SirA minibinder variants: what each replacement did at the interface

The target is SirA, the sporulation inhibitor of replication protein from Bacillaceae, and the chain used here may be only one domain of it.

Target sequence: MREYNVYIIREEFASIYYGLESKLFHLFIENYESKGKLKEITTLQINYISEQIDKANLDKYLTRHLLKNKGYITDEQKHFLKEKNDRSFAQLVVENHCVKIKANGLYDAEVTFFELLRNYHSYFLAMDYRSGRYGWLKPIKTLKYANHS
Starting binder, 73 residues: SPTRVAYLYKKDGRLRALIITVDDNGKVSYEERVLNSRETDRLVDDLLSDENAEIQVATPEEAAEELEKAKRN

Computed backbone of the complex, before any changes:
């Protein structure tokens, strides 16, 4: 099973931490692994650097774009997707500050969710705590003065 | 080890699962559930944690066909 925690990082922090994403990931992994007061403090820090997700709007966006996909169903604000003839399954749930994706088999289903998310907002950071991997769903455009010189 | 396939489908406005289990001897059994949100979370987590389990998305008609196949075996 693969699990992804996906946050919208506020533009100013996405800009500041471009190329320094390991520092952001350290905060998220510390929150994931901690308990008690440390978990409370790191939760406040995560909420400060991230944006609250408009759950109703994002749920509607996802449903609208997946409506004609035969492998898609939704119930009680959960999204289920089976892609292709391949054995690819994913579940997506939108929470207040986080999109949680659980998947198994081939990668097609979660890639479809990632493509929809990247088209919804520019600053989604996806994290897989179990594998220690992380990345932006879309290239950060905060480097206009660095990338276009 | 036993294998499982769960068919998630929506019928009469409710999420349902048809779970088909094939044991080590090839014996087929089945279970049908109507799911609320908490039951859905537990089922999905259970299935995704099982290397021998698979989750499918189906129409009610496809689920009915799979149920009839399971009953014949």
């Amino acid at each position: 099973m693969r699990e992804y925690n996906v946050y919208i990082i506020r533009e100013e922090f996405a800009s500041i931490y471009y190329g320094l994403e390991s520092k952001l990931f350290h905060l998220f992994i510390e929150n994931y692994e901690s308990k008690g007061k440390l978990k409370e403090i790191t939760t406040l820090q995560i909420n400060y650097i991230s944006e609250q997700i408009d759950k109703a709007n994002l749920d509607k966006y996802l449903t609208r774009h997946l409506l004609k996909n035969k492998g898609y169903i939704t119930d009680e604000q959960k999204h289920f997707l089976k892609e292709k003839n391949d054995r690819s399954f994913a579940q997506l749930v939108v929470e207040n500050h986080c999109v949680k994706i659980k998947a198994n088999g081939l990668y097609d289903a979660e890639v479809t969710f990632f493509e929809l998310l990247r088209n919804y907002h520019s600053y989604f950071l996806a994290m897989d705590y179990r594998s220690g991997r992380y990345g932006w769903l879309k290239p950060i455009k905060t480097l206009k003065y660095a990338n276009h010189s | 080890s036993p294998t499982r396939v769960a068919y998630l489908y929506k019928k009469d406005g409710r999420l349902r699962a048809l779970i088909i289990t094939v044991d080590d001897n090839g014996k087929v059994s089945y279970e049908e559930r109507v799911l609320n949100s908490r039951e859905t979370d537990r089922l999905v987590d259970d299935l995704l944690s099982d290397e021998n389990a698979e989750i499918q998305v189906a129409t009610p008609e496809e689920a009915a066909e799979e149920l009839e196949k399971a009953k014949r075996n």

Every structure and every binding outcome below was computed by a structure prediction model; none of it was measured in an assay.

1. As a result of T to V at position 40 together with Q to E at position 56, predicted affinity increased. Position 40 sits on the binder's first helix, and V40 kept the contacts T40 had made with the target's K78 and F80. Position 56 is on the fourth strand, where Q56 had only grazed the target's K82; E56 formed a salt bridge with it. The binder's K10 and L15 also picked up contact with I73 of the target. The new charge pair is a plausible reason for the gain, since an acid suits a lysine better than a neutral amide does, but the two replacements were never separated. Both were carried forward, making this the best design so far.

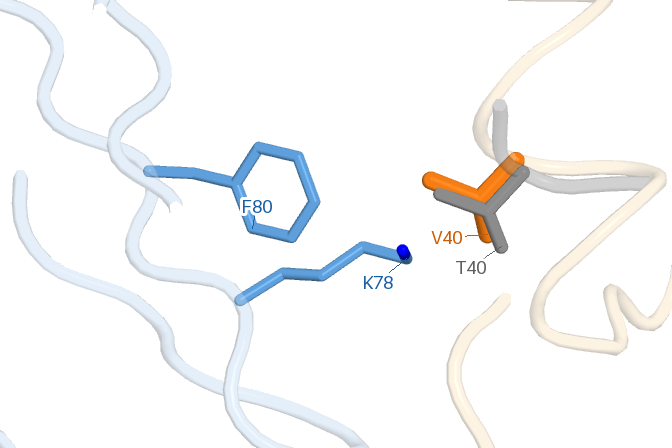
Close-up of T to V at binder position 40, with the old side chain in gray, the new one in orange and target residues K78 and F80 in blue. These views use one predicted model apiece and draw its polar contacts as dashes; the text counts only contacts that most of the models share.

2. In the variant with S to L at position 37 and E to R at position 54, the modelled bond with the target was weaker than in the best design so far. S37, on the first helix, had hydrogen-bonded to the target's K78; L37 lost that and rested against Q77 instead. E54, on the fourth strand, had held a salt bridge with the target's K82, and R54 found no lasting partner. Both changes removed a polar link to a lysine, and R54 also put a positive charge near one, which probably hurt. The variant doesn't show how much each contributed. Neither replacement was kept.

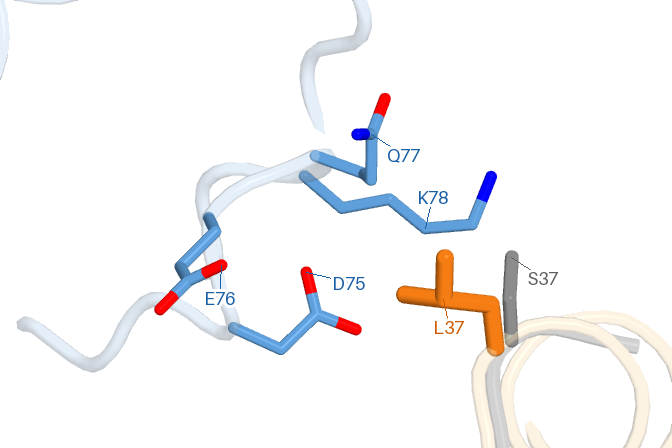
Close-up of S to L at binder position 37, with target residues D75, E76, Q77 and K78.

3. Per the model, binding after N to R at position 36 plus S to W at position 37 moved downward relative to the best design so far. Position 36 is in the loop just before the first helix, and it had no steady target contact with either residue. At position 37 the hydrogen bond to the target's K78 disappeared again, and W37 lay against Q77. The binder's K10 also lost its contact with the target's I73. The likeliest reason is the one that also fits L37: a nonpolar side chain here can't replace serine's hydrogen bond. R36 can't be ruled out as a contributor, though. The best design stayed as it was.

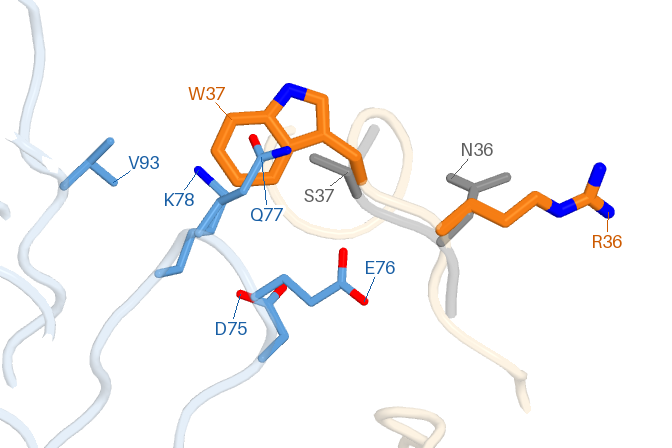
Close-up of N to R at binder position 36 and S to W at position 37, with target residues D75, E76, Q77, K78 and V93.

4. It seems that the variant with S to M at position 1 bound the target about as strongly as the best design so far, as far as the prediction can tell. Position 1 is the binder's first residue, in a loose stretch ahead of the first strand. Neither S1 nor M1 had a steady contact with the target, so a level result is what you'd expect from swapping a small polar side chain for a longer nonpolar one there. S1 was retained.

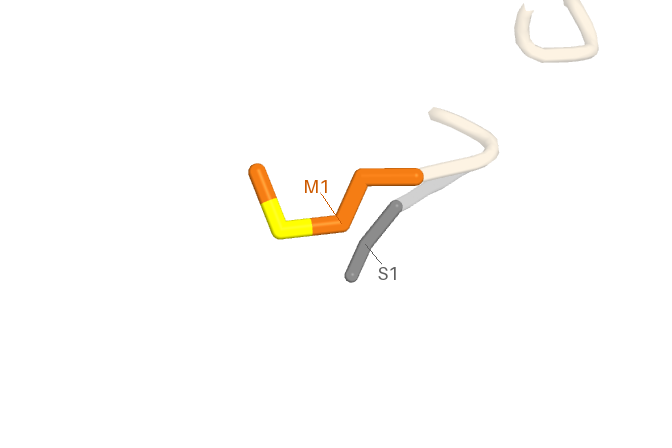
Close-up of S to M at binder position 1, where no target residue is close enough to be drawn.

5. Outcome of A to L at position 53 combined with E to Q at position 54: the complex with the target was strongly destabilized in the prediction. Both positions are on the fourth strand. A53 had no steady target contact, and neither did L53. E54 gave up its salt bridge with the target's K82, and Q54 only brushed R87. Elsewhere, the binder's L8 lost F80 and K10 lost I73, so the disturbance reached beyond the replaced residues. Losing a charge pair is one possible reason, and the bulkier side chain at 53 is another; this variant alone can't choose between them. Both were dropped.

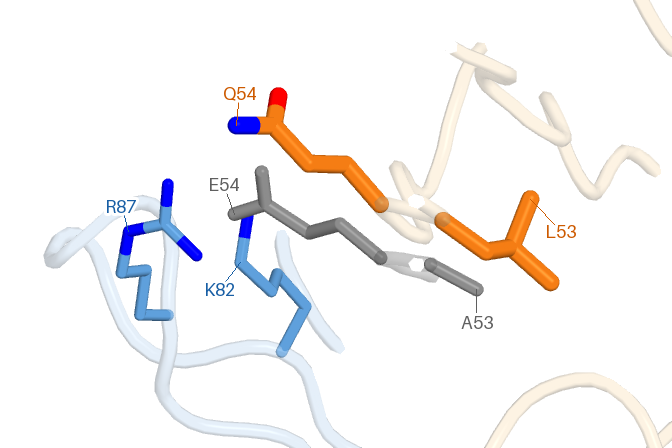
Close-up of A to L at binder position 53 and E to Q at position 54, with target residues K82 and R87.

6. With L to M at position 8 in place, predicted binding stayed level. Position 8 is on the first strand, and L8 lay against the target's F80 and F89. M8 touched the same two phenylalanines. Both side chains are nonpolar and similar in size, which probably explains why the swap made so little difference. L8 stayed in the best design.

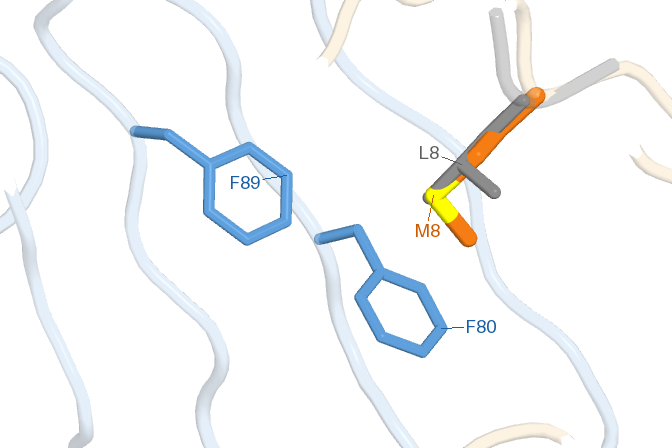
Close-up of L to M at binder position 8, with target residues F80 and F89.

7. As a result of L to H at position 15 and E to R at position 54, predicted affinity decreased sharply. L15, on the second strand, had been packed against the target's I73, D75 and F80, while E54 had paired with K82. The model couldn't place the altered complex with any confidence, so there are no new contacts worth reading. A polar histidine is a poor substitute for leucine against I73 and F80, and R54 faces a lysine of like charge; either or both may have contributed. The best design so far was unchanged.

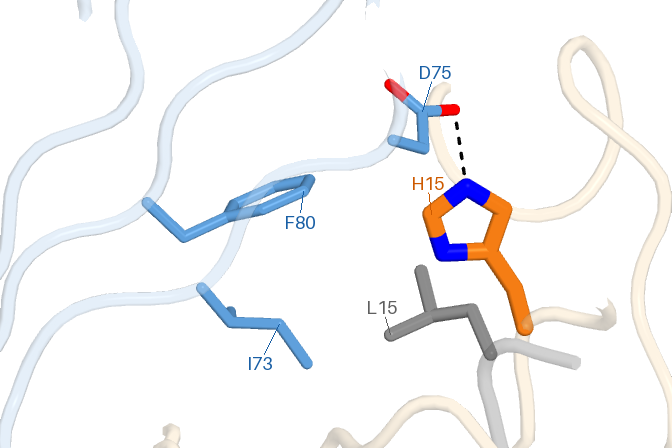
Close-up of L to H at binder position 15, with target residues I73, D75 and F80.

8. In the variant with E to Q at position 54 as its only change, the modelled bond with the target was about as strong as in the best design so far. The salt bridge from E54 to the target's K82 was gone, but Q54 settled against R87, which may have made up for it. This also helps with variant 5: because Q54 alone cost nothing noticeable, the large drop there probably needed L53, either by itself or in combination with Q54. E54 was kept.

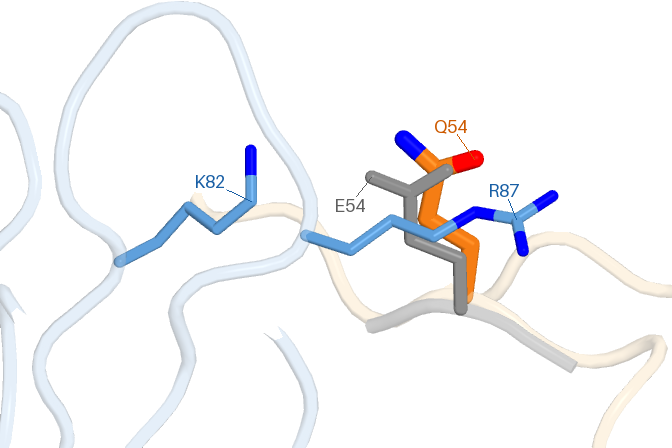
Close-up of E to Q at binder position 54, with target residues K82 and R87.

9. Per the model, binding after L to F at position 15 and E to D at position 56 moved far downward relative to the best design so far. The contact list doesn't look like a failure. F15 kept I73, D75 and F80 of the target and added T74, and D56 still formed a salt bridge with K82. Several neighbors shifted, however: the binder's L8 traded F89 for I73, and K10 lost I73. One inference is that the larger aromatic ring at 15 fitted only by pushing its surroundings around. The shorter acid at 56 was not tested separately. Neither was carried forward.

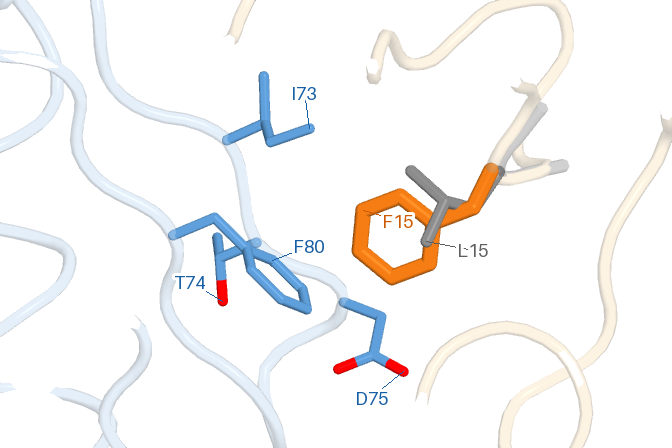
Close-up of L to F at binder position 15, with target residues I73, T74, D75 and F80.

10. It seems that the variant with E to Y at position 62 bound the target less strongly than the best design so far, according to the prediction. Position 62 is on the binder's second helix, and neither E62 nor Y62 made a steady contact with the target. The contacts therefore don't explain the drop. E62 remained.

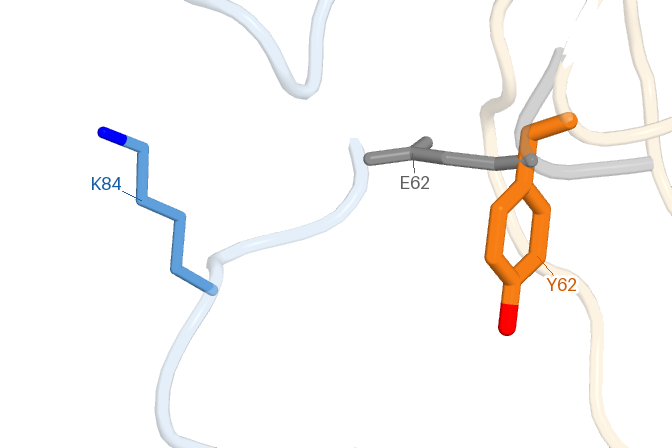
Close-up of E to Y at binder position 62, with target residue K84.

11. Outcome of L to F at position 47: the complex with the target was stabilized in the prediction. Position 47 is on the first helix, and both L47 and F47 barely reached the target's N104. The visible changes were in other binder residues: V44 gained Q91 and L48 gained A103, while L8 lost F89 and L15 lost I73. With gains and losses so mixed, the contacts offer no clear reason. F47 was carried forward, joining V40 and E56 in the new best design.

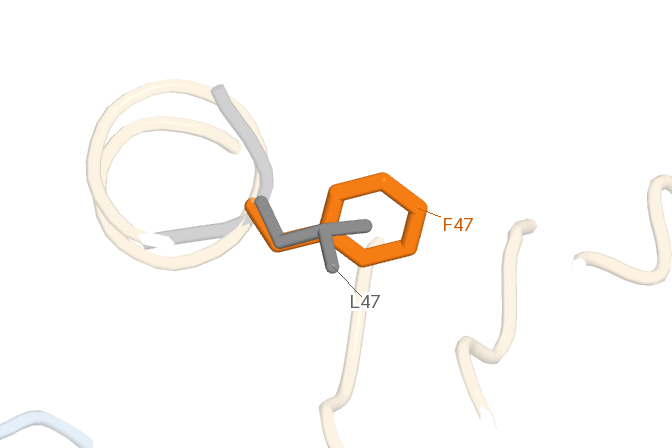
Close-up of L to F at binder position 47, where no target residue is close enough to be drawn.

12. With L to V at position 8 and L to Y at position 48 in place, predicted binding fell heavily. L8 had been against the target's F80. L48, on the first helix, had one of the broadest contact sets in the binder: M1, F89, K102, A103 and N104. The variant's pose was too uncertain to say where V8 or Y48 ended up. Tyrosine is bulkier and more polar than leucine, so it may not have suited that site, but V8 was changed at the same time and the blame can't be divided. Both were rejected.

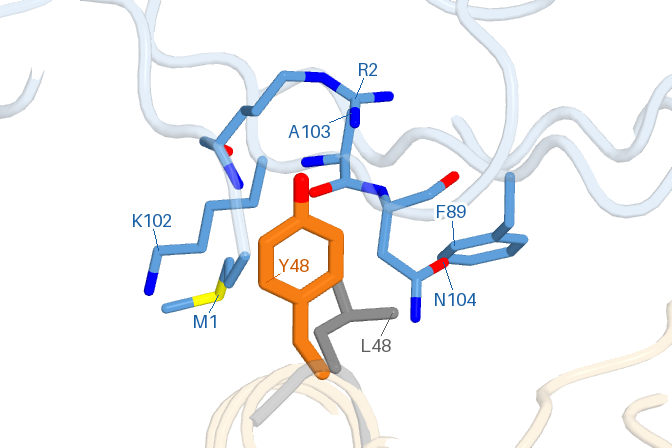
L to Y at binder position 48, with the variant laid onto the earlier design's pose and target residues M1, R2, F89, K102, A103 and N104 drawn.

13. As a result of K to P at position 10 and L to G at position 48, predicted affinity decreased by a wide margin. K10, on the first strand, had used its side chain to hydrogen-bond to the backbone of the target's T74 and to form a salt bridge with D75. P10 could do neither and merely touched I73. G48, with no side chain to offer, kept only faint contact with M1 and N104. The binder's V44 and D45 gained some contacts nearby, evidently not enough to compensate. Both losses are plausible causes, though they weren't isolated. The best design so far stood.

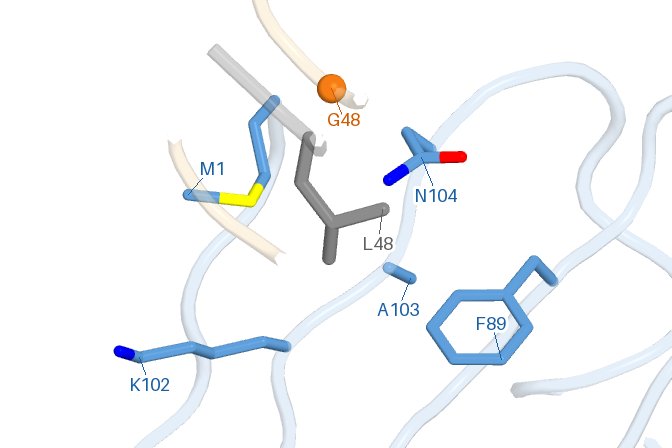
Close-up of L to G at binder position 48, with target residues M1, F89, K102, A103 and N104.

14. In the variant with S to R at position 37 and V to D at position 57, the modelled bond with the target was far weaker than in the best design so far. S37 had hydrogen-bonded to the target's K78, and V57, on the fourth strand, had packed against G71, I73 and K82. The new complex couldn't be placed reliably. Arginine brings a positive charge toward K78, and aspartate puts a charge where valine had been touching I73, so both are reasonable suspects. Neither was kept.

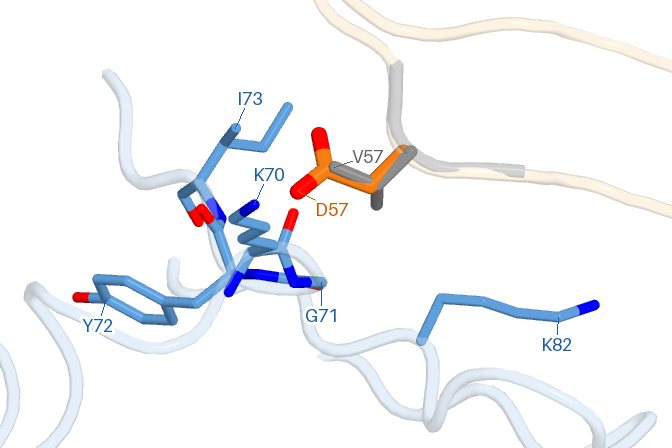
V to D at binder position 57, with the variant laid onto the earlier design's pose and target residues K70, G71, Y72, I73 and K82 drawn.

15. Per the model, binding after L to Y at position 15 moved far downward relative to the best design so far. On paper Y15 gained: it kept D75 and F80 of the target, added I73, and hydrogen-bonded to the backbone of D75. But K10 of the binder lost its salt bridge with D75, V40 lost K78, and V44 exchanged Q91 for F89. The larger side chain probably cost more around it than it earned itself. Here the replacement stood alone, so the drop belongs to it. L15 was retained.

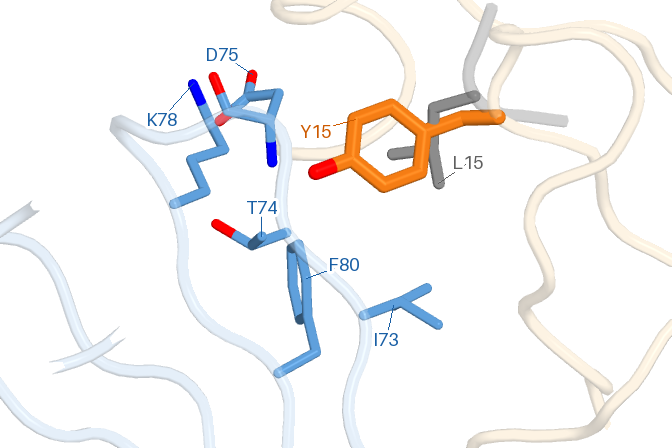
Close-up of L to Y at binder position 15, with target residues I73, T74, D75, K78 and F80.

16. It seems that the variant with F to Y at position 47 bound the target about as strongly as the best design so far, in the model's estimate. Y47 barely reached the target's N104, just as F47 had. The two side chains share an aromatic ring and differ by one hydroxyl, which apparently mattered little here. F47 stayed.

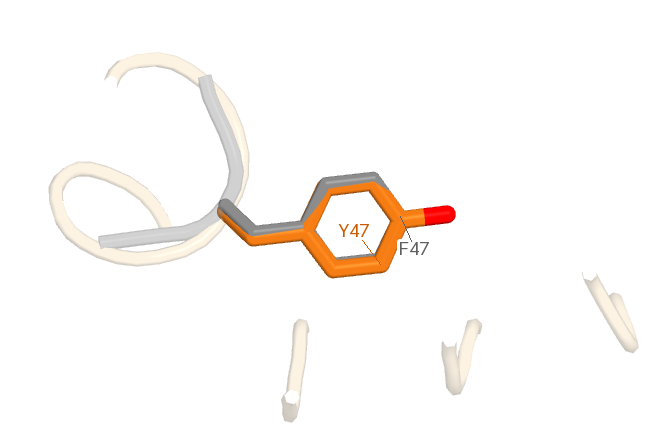
Close-up of F to Y at binder position 47, where no target residue is close enough to be drawn.

17. Outcome of V to A at position 40: the complex with the target was left essentially unchanged in the prediction. The smaller A40 still touched the target's K78 but no longer F80, while the binder's L8 gained F89. That new contact may have offset the lost one. V40 remained in the best design.

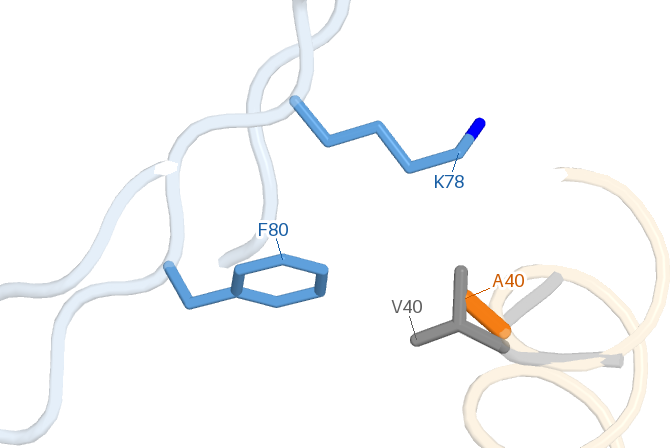
Close-up of V to A at binder position 40, with target residues K78 and F80.

The best design overall was therefore the one from variant 11, carrying V40, F47 and E56. Its predicted binding was far stronger than the starting binder's.

Final binder: SPTRVAYLYKKDGRLRALIITVDDNGKVSYEERVLNSREVDRLVDDFLSDENAEIEVATPEEAAEELEKAKRN

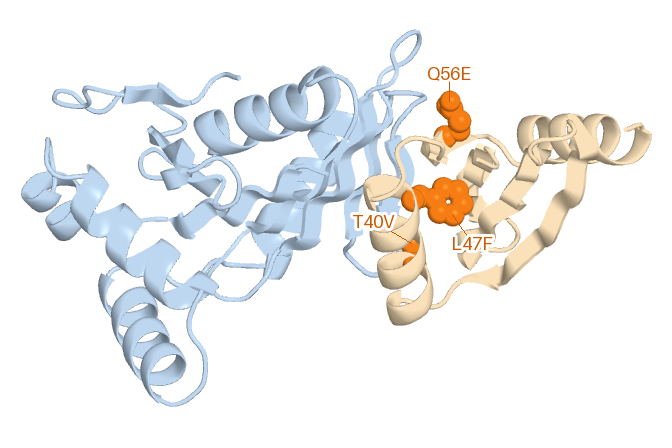
The whole final complex, with the target in pale blue, the binder in pale orange and the side chains that differ from the start shown as orange spheres.

So what does this target seem to want? The predictions favor a binder that matches its nonpolar patches and answers its many lysines with acids or hydrogen bonds.

For the nonpolar part, keep leucine at position 15, against the target's D75 and F80. Tyrosine failed there alone, and phenylalanine and histidine failed in company, even when the contacts looked richer. At position 8, leucine or methionine serves against F80. Position 48 appears to need leucine to cover M1, F89, K102, A103 and N104, and position 57 a nonpolar residue such as valine against G71, I73 and K82, but the evidence at both comes from paired replacements. Position 40 is more forgiving: V and A were predicted to be equivalent.

For the charged part, E56 pairs with K82, D41 with K78 and D45 with K102; the last two were never varied. K10 is the reverse case, a binder lysine that pairs with the target's D75. At position 54, glutamate or glutamine is acceptable, while arginine appeared only in variants that lost. S37 is best left as a small hydrogen-bonding partner for K78, since L, W and R all came with losses, though always alongside another change.

Avoid adding positive charge near the target's lysines, and avoid bulk at position 15 even when it adds contacts. Be wary as well of positions that don't touch the target: F47 helped and Y62 hurt, and the contacts explain neither.